The starting design is a nanobody set against a mostly helical face of its target, a ubiquinol-cytochrome c chaperone domain-containing protein from Alphaproteobacteria. Every structure and binding effect here is computed, not measured.

Target sequence: MPWSLKPLADLLPWGGPWGSGAPQADDLYDAIMAQARLPIYYQRLGVPDTLNGRFVMLSLHLFAVLHRLKEAGGQDAAKTRTAPQTMARATAQALSDRFAADMETVLREIGTGDLAVPKKVRKLVAQGASLLEGYERAVAAGGDALEVAIADALPLDASPARAASAQLTPYMSQVLQDLSAQPLEAICKGRIRFPELSSA

Starting nanobody: QVQLVESGGGLVQPGGSLRLSCAASRSVSSFFYVGWYRQAPGKERESVASHFRRRPPEYADSVKGRFTISRDNAKNTVYLQMNSLKPEDTAVYYCTTEPGLFSPFSWGQGTQVTVSS

Structure prediction before any mutation:
Amino acid sequence: MPWSLKPLADLLPWGGPWGSGAPQADDLYDAIMAQARLPIYYQRLGVPDTLNGRFVMLSLHLFAVLHRLKEAGGQDAAKTRTAPQTMARATAQALSDRFAADMETVLREIGTGDLAVPKKVRKLVAQGASLLEGYERAVAAGGDALEVAIADALPLDASPARAASAQLTPYMSQVLQDLSAQPLEAICKGRIRFPELSSA
Amino acid sequence: QVQLVESGGGLVQPGGSLRLSCAASRSVSSFFYVGWYRQAPGKERESVASHFRRRPPEYADSVKGRFTISRDNAKNTVYLQMNSLKPEDTAVYYCTTEPGLFSPFSWGQGTQVTVSS
Repeated sequence: MPWSLKPLADLLPWGGPWGSGAPQADDLYDAIMAQARLPIYYQRLGVPDTLNGRFVMLSLHLFAVLHRLKEAGGQDAAKTRTAPQTMARATAQALSDRFAADMETVLREIGTGDLAVPKKVRKLVAQGASLLEGYERAVAAGGDALEVAIADALPLDASPARAASAQLTPYMSQVLQDLSAQPLEAICKGRIRFPELSSA
Repeated sequence: QVQLVESGGGLVQPGGSLRLSCAASRSVSSFFYVGWYRQAPGKERESVASHFRRRPPEYADSVKGRFTISRDNAKNTVYLQMNSLKPEDTAVYYCTTEPGLFSPFSWGQGTQVTVSS
């Protein structure tokens, strides 16, 4: 099974003592968020500038980085790990924790009552994990599968979703390729590079 | 939801300085993102300066070392200090914010900056 947000969450309790124990993972997560919120997606590429559209854009960029960290992290069943493999796995766990914390922040910002927050956070995290698993299967399948998965994730009717996905997919394919070529240590420190998006 | 009003633009000679202000209808200390964009006639709107969460401010290469973004929580205002102005800086300048983590962008109406002799 490919590495995903959900299996990482199952290995560690949410809200545990590691929430701020990887300051470099905080920088990485904020770099991911900064890229996922670029105006061009919402102004030019057809992604709705809504909570759900922003959730999808975050899920895509988080997927790309977690996918790269999975490549570096070694097998789940391994008895021993190198220092880089340990760093990759710790970074992925910290990103998952930051994602869950931000889902709580979003829910509180929109006025979710204190008693409802834990259930709704679990729902958003599960929804995020489901999207990431779908993207992972699509990358493994090749062909048009990623374009289909992105179109299915977007909060749009079928025709505009396909149009937006057709523009996003070449960009996301380039993100995946560029991350594969970048040094693991730089990525884990939050010094990642994303492809430049040109105005049409 | 959030209303933004820019001020402080005007005509200035090359080498001069201006400070743009962006008054917000809600507390600027809570904003996840604040930014300044500019648009010259016939060109697309481009990012000039931005500040997201706890990251250091980021600047376009063309303005690094000359422009500074800041917030003043007491005055509920975001600033763009522009020094060593050049004719190429002539544009309408827009303030923008994302007040919450997944909030849509809010934009001001813009303020004209003209740099000429």

Numbering runs sequentially along each chain, without an antibody scheme. In the binder's CDR3, F102 sits in a largely hydrophobic pocket formed by target M33, L51, R54, F55, L58, M103 and V106. In CDR2, F52 lies over target M33, A34 and R37, while binder R53 and R54 pair with target D30. Framework E44 forms a salt bridge with target R44. This design is the first parent, meaning the best so far, on which the next mutant is built.

E98L removes a CDR3 glutamate that forms salt bridges with target R37 and R54. The mutant's predicted affinity is similar to the parent's, so the parent stays. L98 still rests against target R37, and binder F32 comes onto target M33 and R37 as F52 leaves them. The salt bridges appear dispensable, perhaps because nonpolar contact makes up for them.

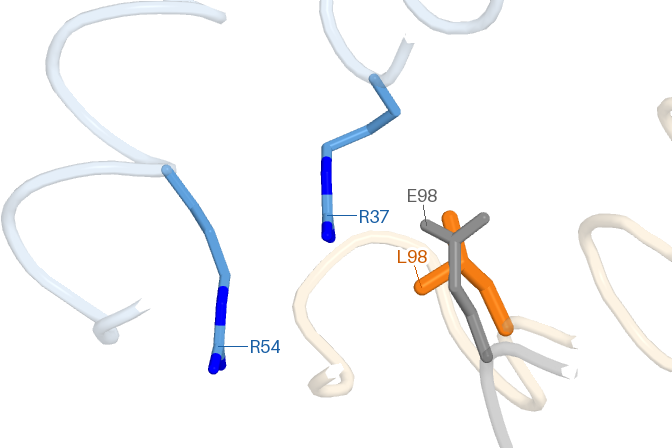
E98L beside target R37 and R54, with the old side chain gray, the new one orange and target residues blue. Throughout, dashed lines are the polar contacts of just the one model drawn; some don't hold up in repeat predictions, and the text doesn't count them.

R53G, E98G and P104Q change binder residues that respectively pair with target D30 and D102, pair with target R37 and R54, and touch target D49. Introduced together, they severely compromise modelled affinity and are dropped. No reliable pose emerges. Lost charge pairs and glycine-loosened loops could both contribute.

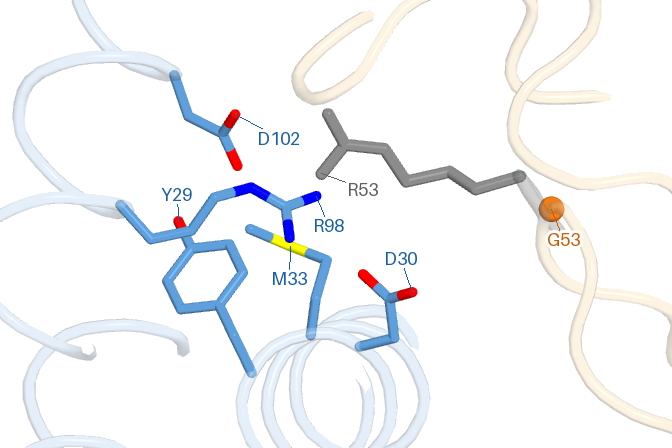
R53G with target Y29, D30, M33, R98 and D102.

E98L is now combined with L101K and F105T. In the parent, E98 pairs with target R37 and R54, L101 touches target M33, D102 and V106, and F105 covers target R37, P39, Y42 and R54. Where these edits are made, predicted affinity climbs, and the mutant becomes the parent. The pose shifts: K101 forms a salt bridge with target D102 despite nearby target R98, and T105 hydrogen-bonds to target D49. L98 and binder F32 meet target R37. Since E98L alone is neutral, the new polar partners for the aspartates are a likely source of the gain, though neither is tested separately.

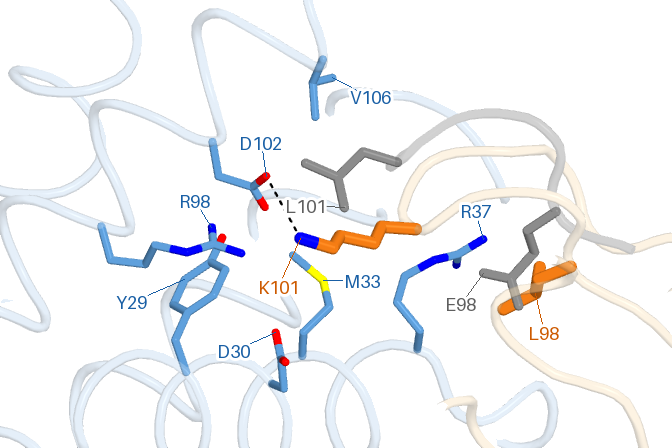
L101K and E98L among target residues including M33, R37, R98 and D102.

L98Y replaces the leucine lying against target R37. Computed affinity is about level with that of the parent, which is retained. Y98 keeps the contact and adds a hydrogen bond to the backbone of target R37, but binder F32 loses touch with that arginine. The gain and loss may cancel.

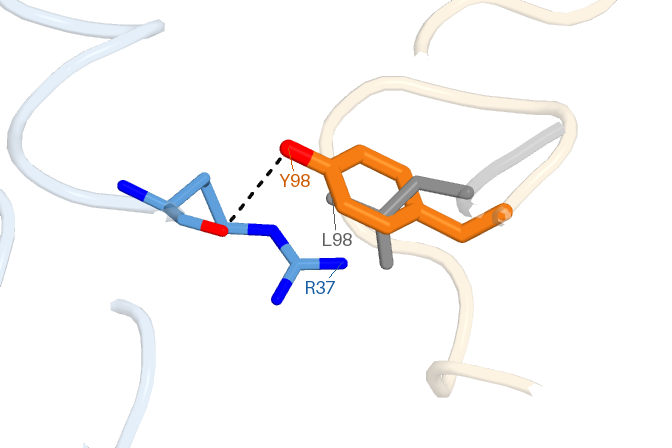
L98Y next to target R37.

F52K, R55Y and F102L alter the binder's contacts with target A34 and L38, target A31, and the hydrophobic pocket, respectively. Once introduced, they leave expected affinity badly compromised, and the parent stands. The mutant cannot be placed with confidence. A charge on a nonpolar patch and a smaller pocket residue are both plausible costs.

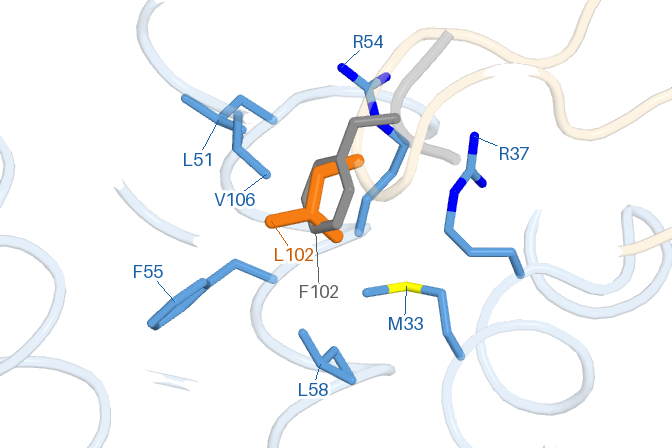
F102L amid target residues including M33, L51, F55, L58 and V106.

F52L, R54K and K101R each preserve side-chain class. Binder F52 touches target A34 and L38, binder R54 pairs with target D30, and K101 pairs with target D102. With these edits, predicted affinity falls steeply, and none is kept. R101 reaches both aspartates and L52 touches target D30 and A34, but K54 has no stable partner and binder R55 leaves target A31. The added salt bridge seems unable to offset a looser CDR2.

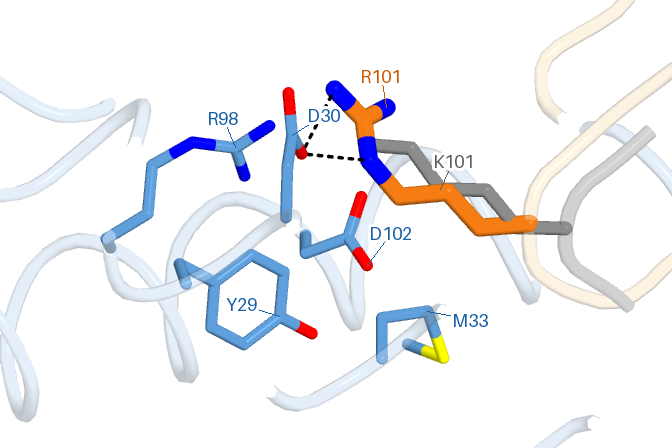
K101R with target Y29, D30, M33, R98 and D102.

F32R, F52N and R54K replace the ring on target M33 and R37, the ring on target A34 and L38, and the arginine paired with target D30. This mutant's modelled affinity is far lower than the parent's, and it is set aside. There is no dependable pose to inspect. Polar side chains may cover this patch poorly, and binder R32 could repel target R37.

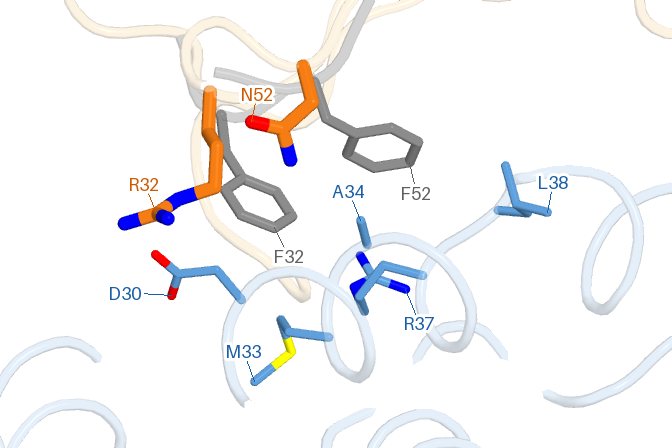
F32R and F52N laid onto the parent's pose, with target D30, M33, A34, R37 and L38.

F32Y adds a hydroxyl to the CDR1 ring that lies on target M33 and R37. Introduced alone, it improves predicted affinity and is carried forward. Y32 only grazes target D30, M33, A34 and R37, and binder F102 loses contact with target M103. The gain belongs to this edit, but the contacts do not explain it.

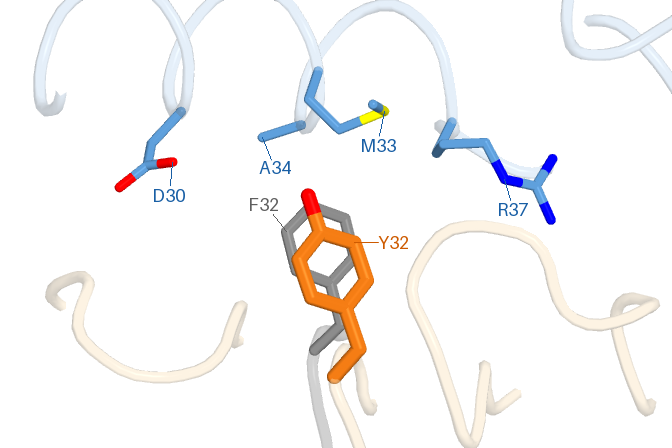
F32Y beside target D30, M33, A34 and R37.

Y33L, G100V and P104D change a tyrosine on target P39, a glycine skimming target E109 and a proline against target R54. Where they are made, computed affinity drops sharply, so the parent is unchanged. No convincing pose is found. Valine may restrict the CDR3 backbone and aspartate may repel target D49, but neither effect can be separated from the loss of the ring.

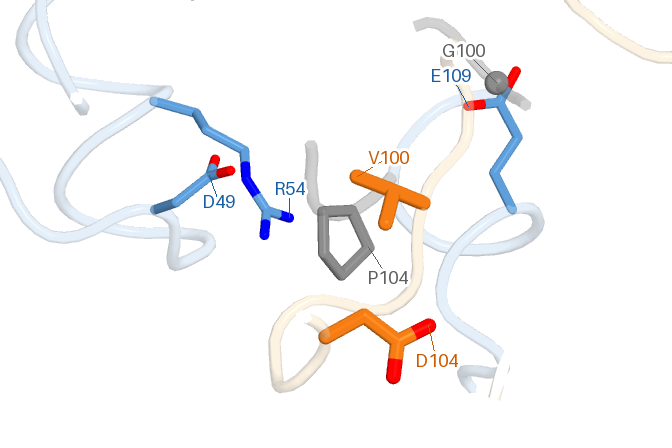
P104D and G100V laid onto the parent's pose, with target D49, R54 and E109.

Y32F and T105F restore two starting residues, alongside E58N. Binder Y32 touches the target lightly, E58 has no lasting contact, and T105 hydrogen-bonds to target D49. The mutant's predicted affinity is lower than the parent's, and it is discarded. F32 returns to target M33 and R37, while F105 spreads over target R37, P39, Y42 and D49 but lacks the side-chain hydrogen bond. Undoing F32Y may be enough to explain the decline, and the missing threonine hydroxyl may add to it.

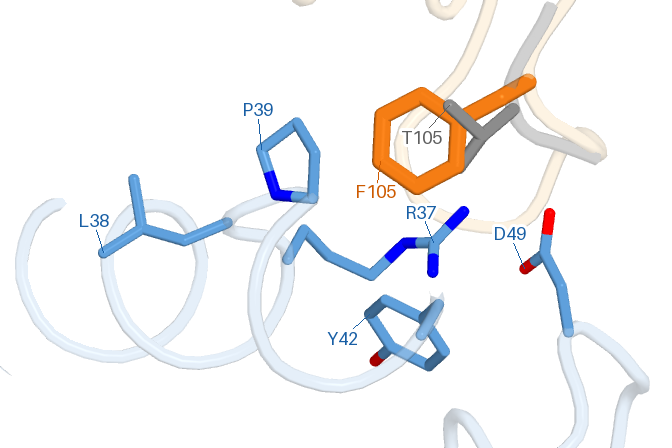
T105F with target R37, L38, P39, Y42 and D49.

P57I, T96V and P104Q replace a proline with no regular target contact, a threonine just reaching target P39, and the proline on target R54. Together they give improved modelled affinity, making this the new parent. V96 settles against target P39, and binder F52 regains target R37. I57 makes no stable contact, and Q104 only brushes target D49 and R54. Swapping threonine's hydroxyl for a methyl plausibly suits the nonpolar ring of target P39, although replacing the binder's prolines could also help the loops adjust.

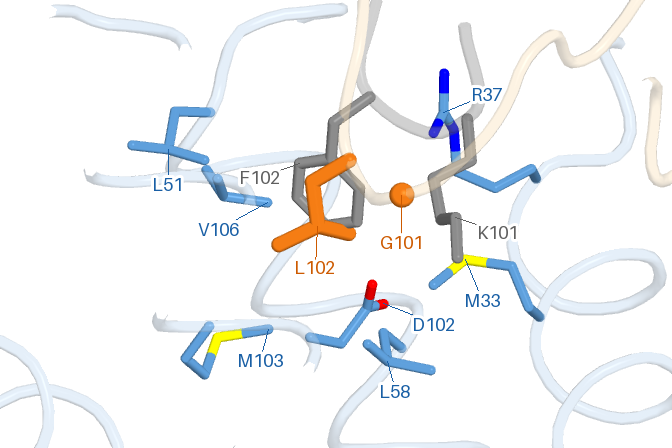

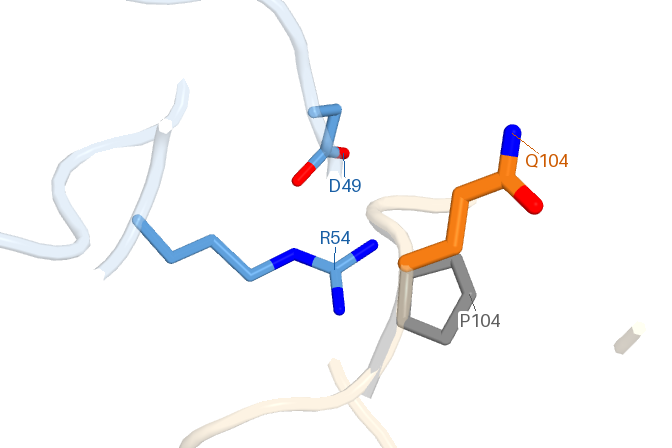

P104Q beside target D49 and R54.

Y32F, L98F and K101P act on a parent in which Y32 now hydrogen-bonds to the backbone of target A34, L98 touches target R37, and K101 pairs with target D102. Where these edits are made, expected affinity slips, and the parent stays. F32 lies on target D30, M33 and A34, F98 stays on target R37, and P101 touches target M33, L58 and D102. The added packing apparently fails to repay the lost hydrogen bond and salt bridge.

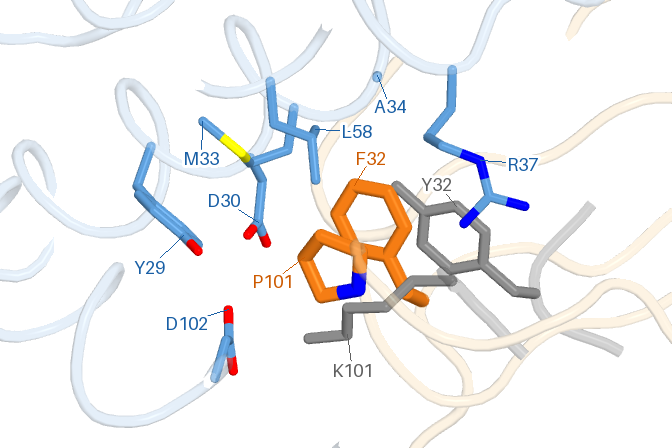
K101P and Y32F among target residues including M33, A34, L58 and D102.

F52W, S103Y and T105S change the ring over target A34, R37 and L38, a serine whose backbone bonds to target R37, and the threonine between target P39 and D49. Predicted affinity is lower for this mutant than for the parent, so it is not kept. W52 extends to target P39 and Y103 reaches target E109, while S105 holds target D49 but leaves P39. Binder Y32 loses its hydrogen bond, suggesting that the larger rings may displace useful neighbours.

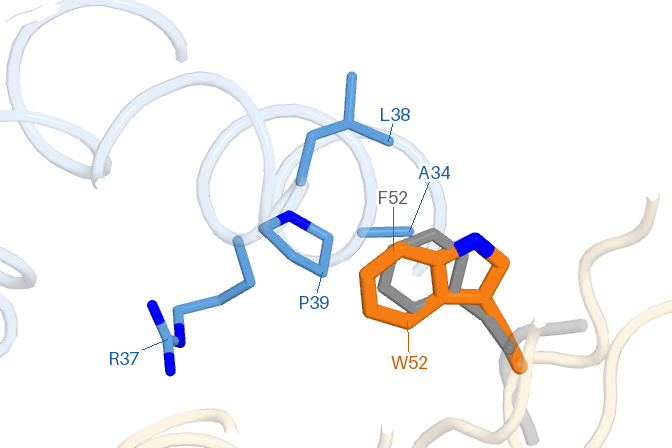
F52W over target A34, R37, L38 and P39.

R55S shortens the CDR2 arginine that leans on target A31. Introduced into the binder, it compromises computed affinity and is rejected. S55 makes no lasting contact, and binder F102 trades target F55 for M103. Serine is probably too short to cover target A31, and it also removes a positive charge near target D27 and D30.

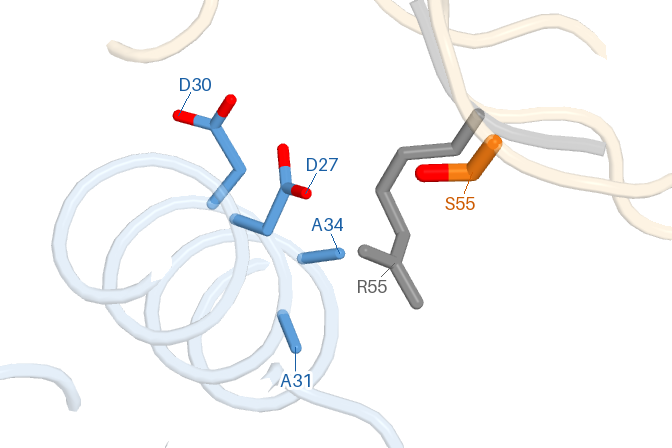
R55S with target D27, D30, A31 and A34.

V96Y enlarges the side chain resting on target P39. Where this edit is made, predicted affinity plunges, and valine is retained. Y96 still touches that proline, but binder Y33 loses it, binder Y37 leaves target I40, and binder Y32 no longer bonds to target A34. The ring is probably too bulky here and pushes the surrounding interface apart.

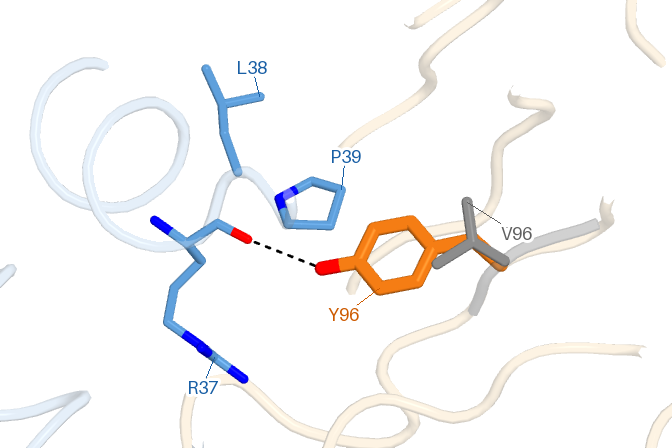
V96Y beside target R37, L38 and P39.

Q104Y replaces a glutamine in glancing contact with target D49 and R54. The mutant's modelled affinity is similar to the parent's, and glutamine stays. Y104 touches the same residues just as lightly, suggesting that this position has room for a ring but little use for one.

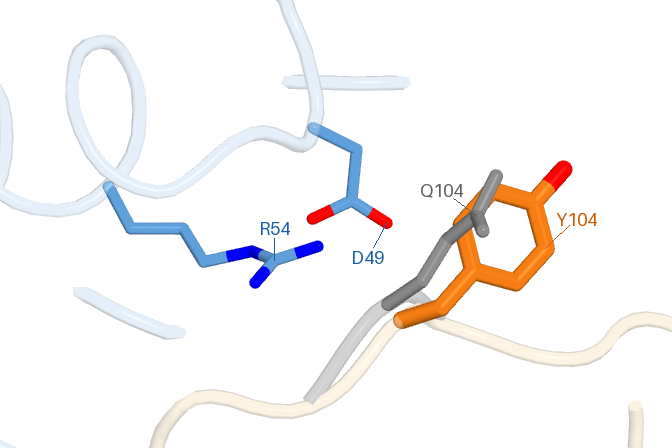
Q104Y beside target D49 and R54.

The best design overall is the parent carrying F32Y, P57I, T96V, E98L, L101K, P104Q and F105T. It is predicted to bind far better than the starting nanobody, and its interface is modelled with confidence.

Final nanobody: QVQLVESGGGLVQPGGSLRLSCAASRSVSSFYYVGWYRQAPGKERESVASHFRRRPIEYADSVKGRFTISRDNAKNTVYLQMNSLKPEDTAVYYCVTLPGKFSQTSWGQGTQVTVSS

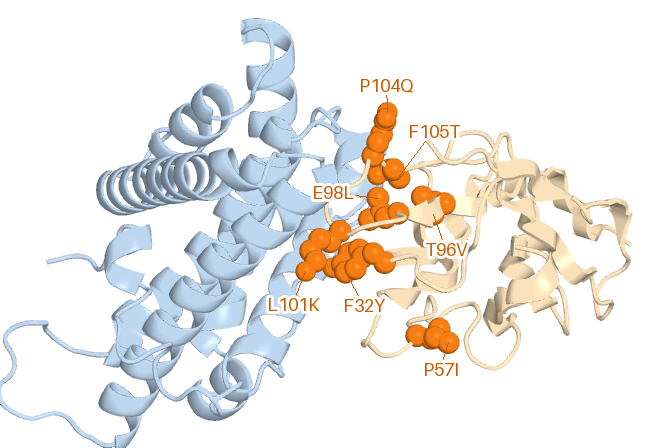
The whole final complex, with the target pale blue, the binder pale orange and side chains that differ from the start as orange spheres.

Against this target, the predictions favor a closely fitted nonpolar core with polar partners around it. Binder F102 fills the pocket around target M33, L51, F55 and L58, and binder F52 covers target A34, R37 and L38. Every mutant that changes either phenylalanine fares worse, although each also carries other edits. Single edits give firmer support for tyrosine over phenylalanine at binder position 32, arginine over serine at 55, and compact valine over tyrosine at 96, against target P39.

The favored design also gives the target's aspartates partners: binder R54 for D30, K101 for D102 and T105 for D49, with the evidence coming from combined edits. Binder position 98 is more forgiving, with leucine performing about like glutamate or tyrosine beside target R37, and position 104 accepts glutamine or tyrosine. The predictions argue against crowding target P39, stripping CDR2 of its arginines or phenylalanine, and giving up hydrogen bonds and the target D102 salt bridge for extra packing.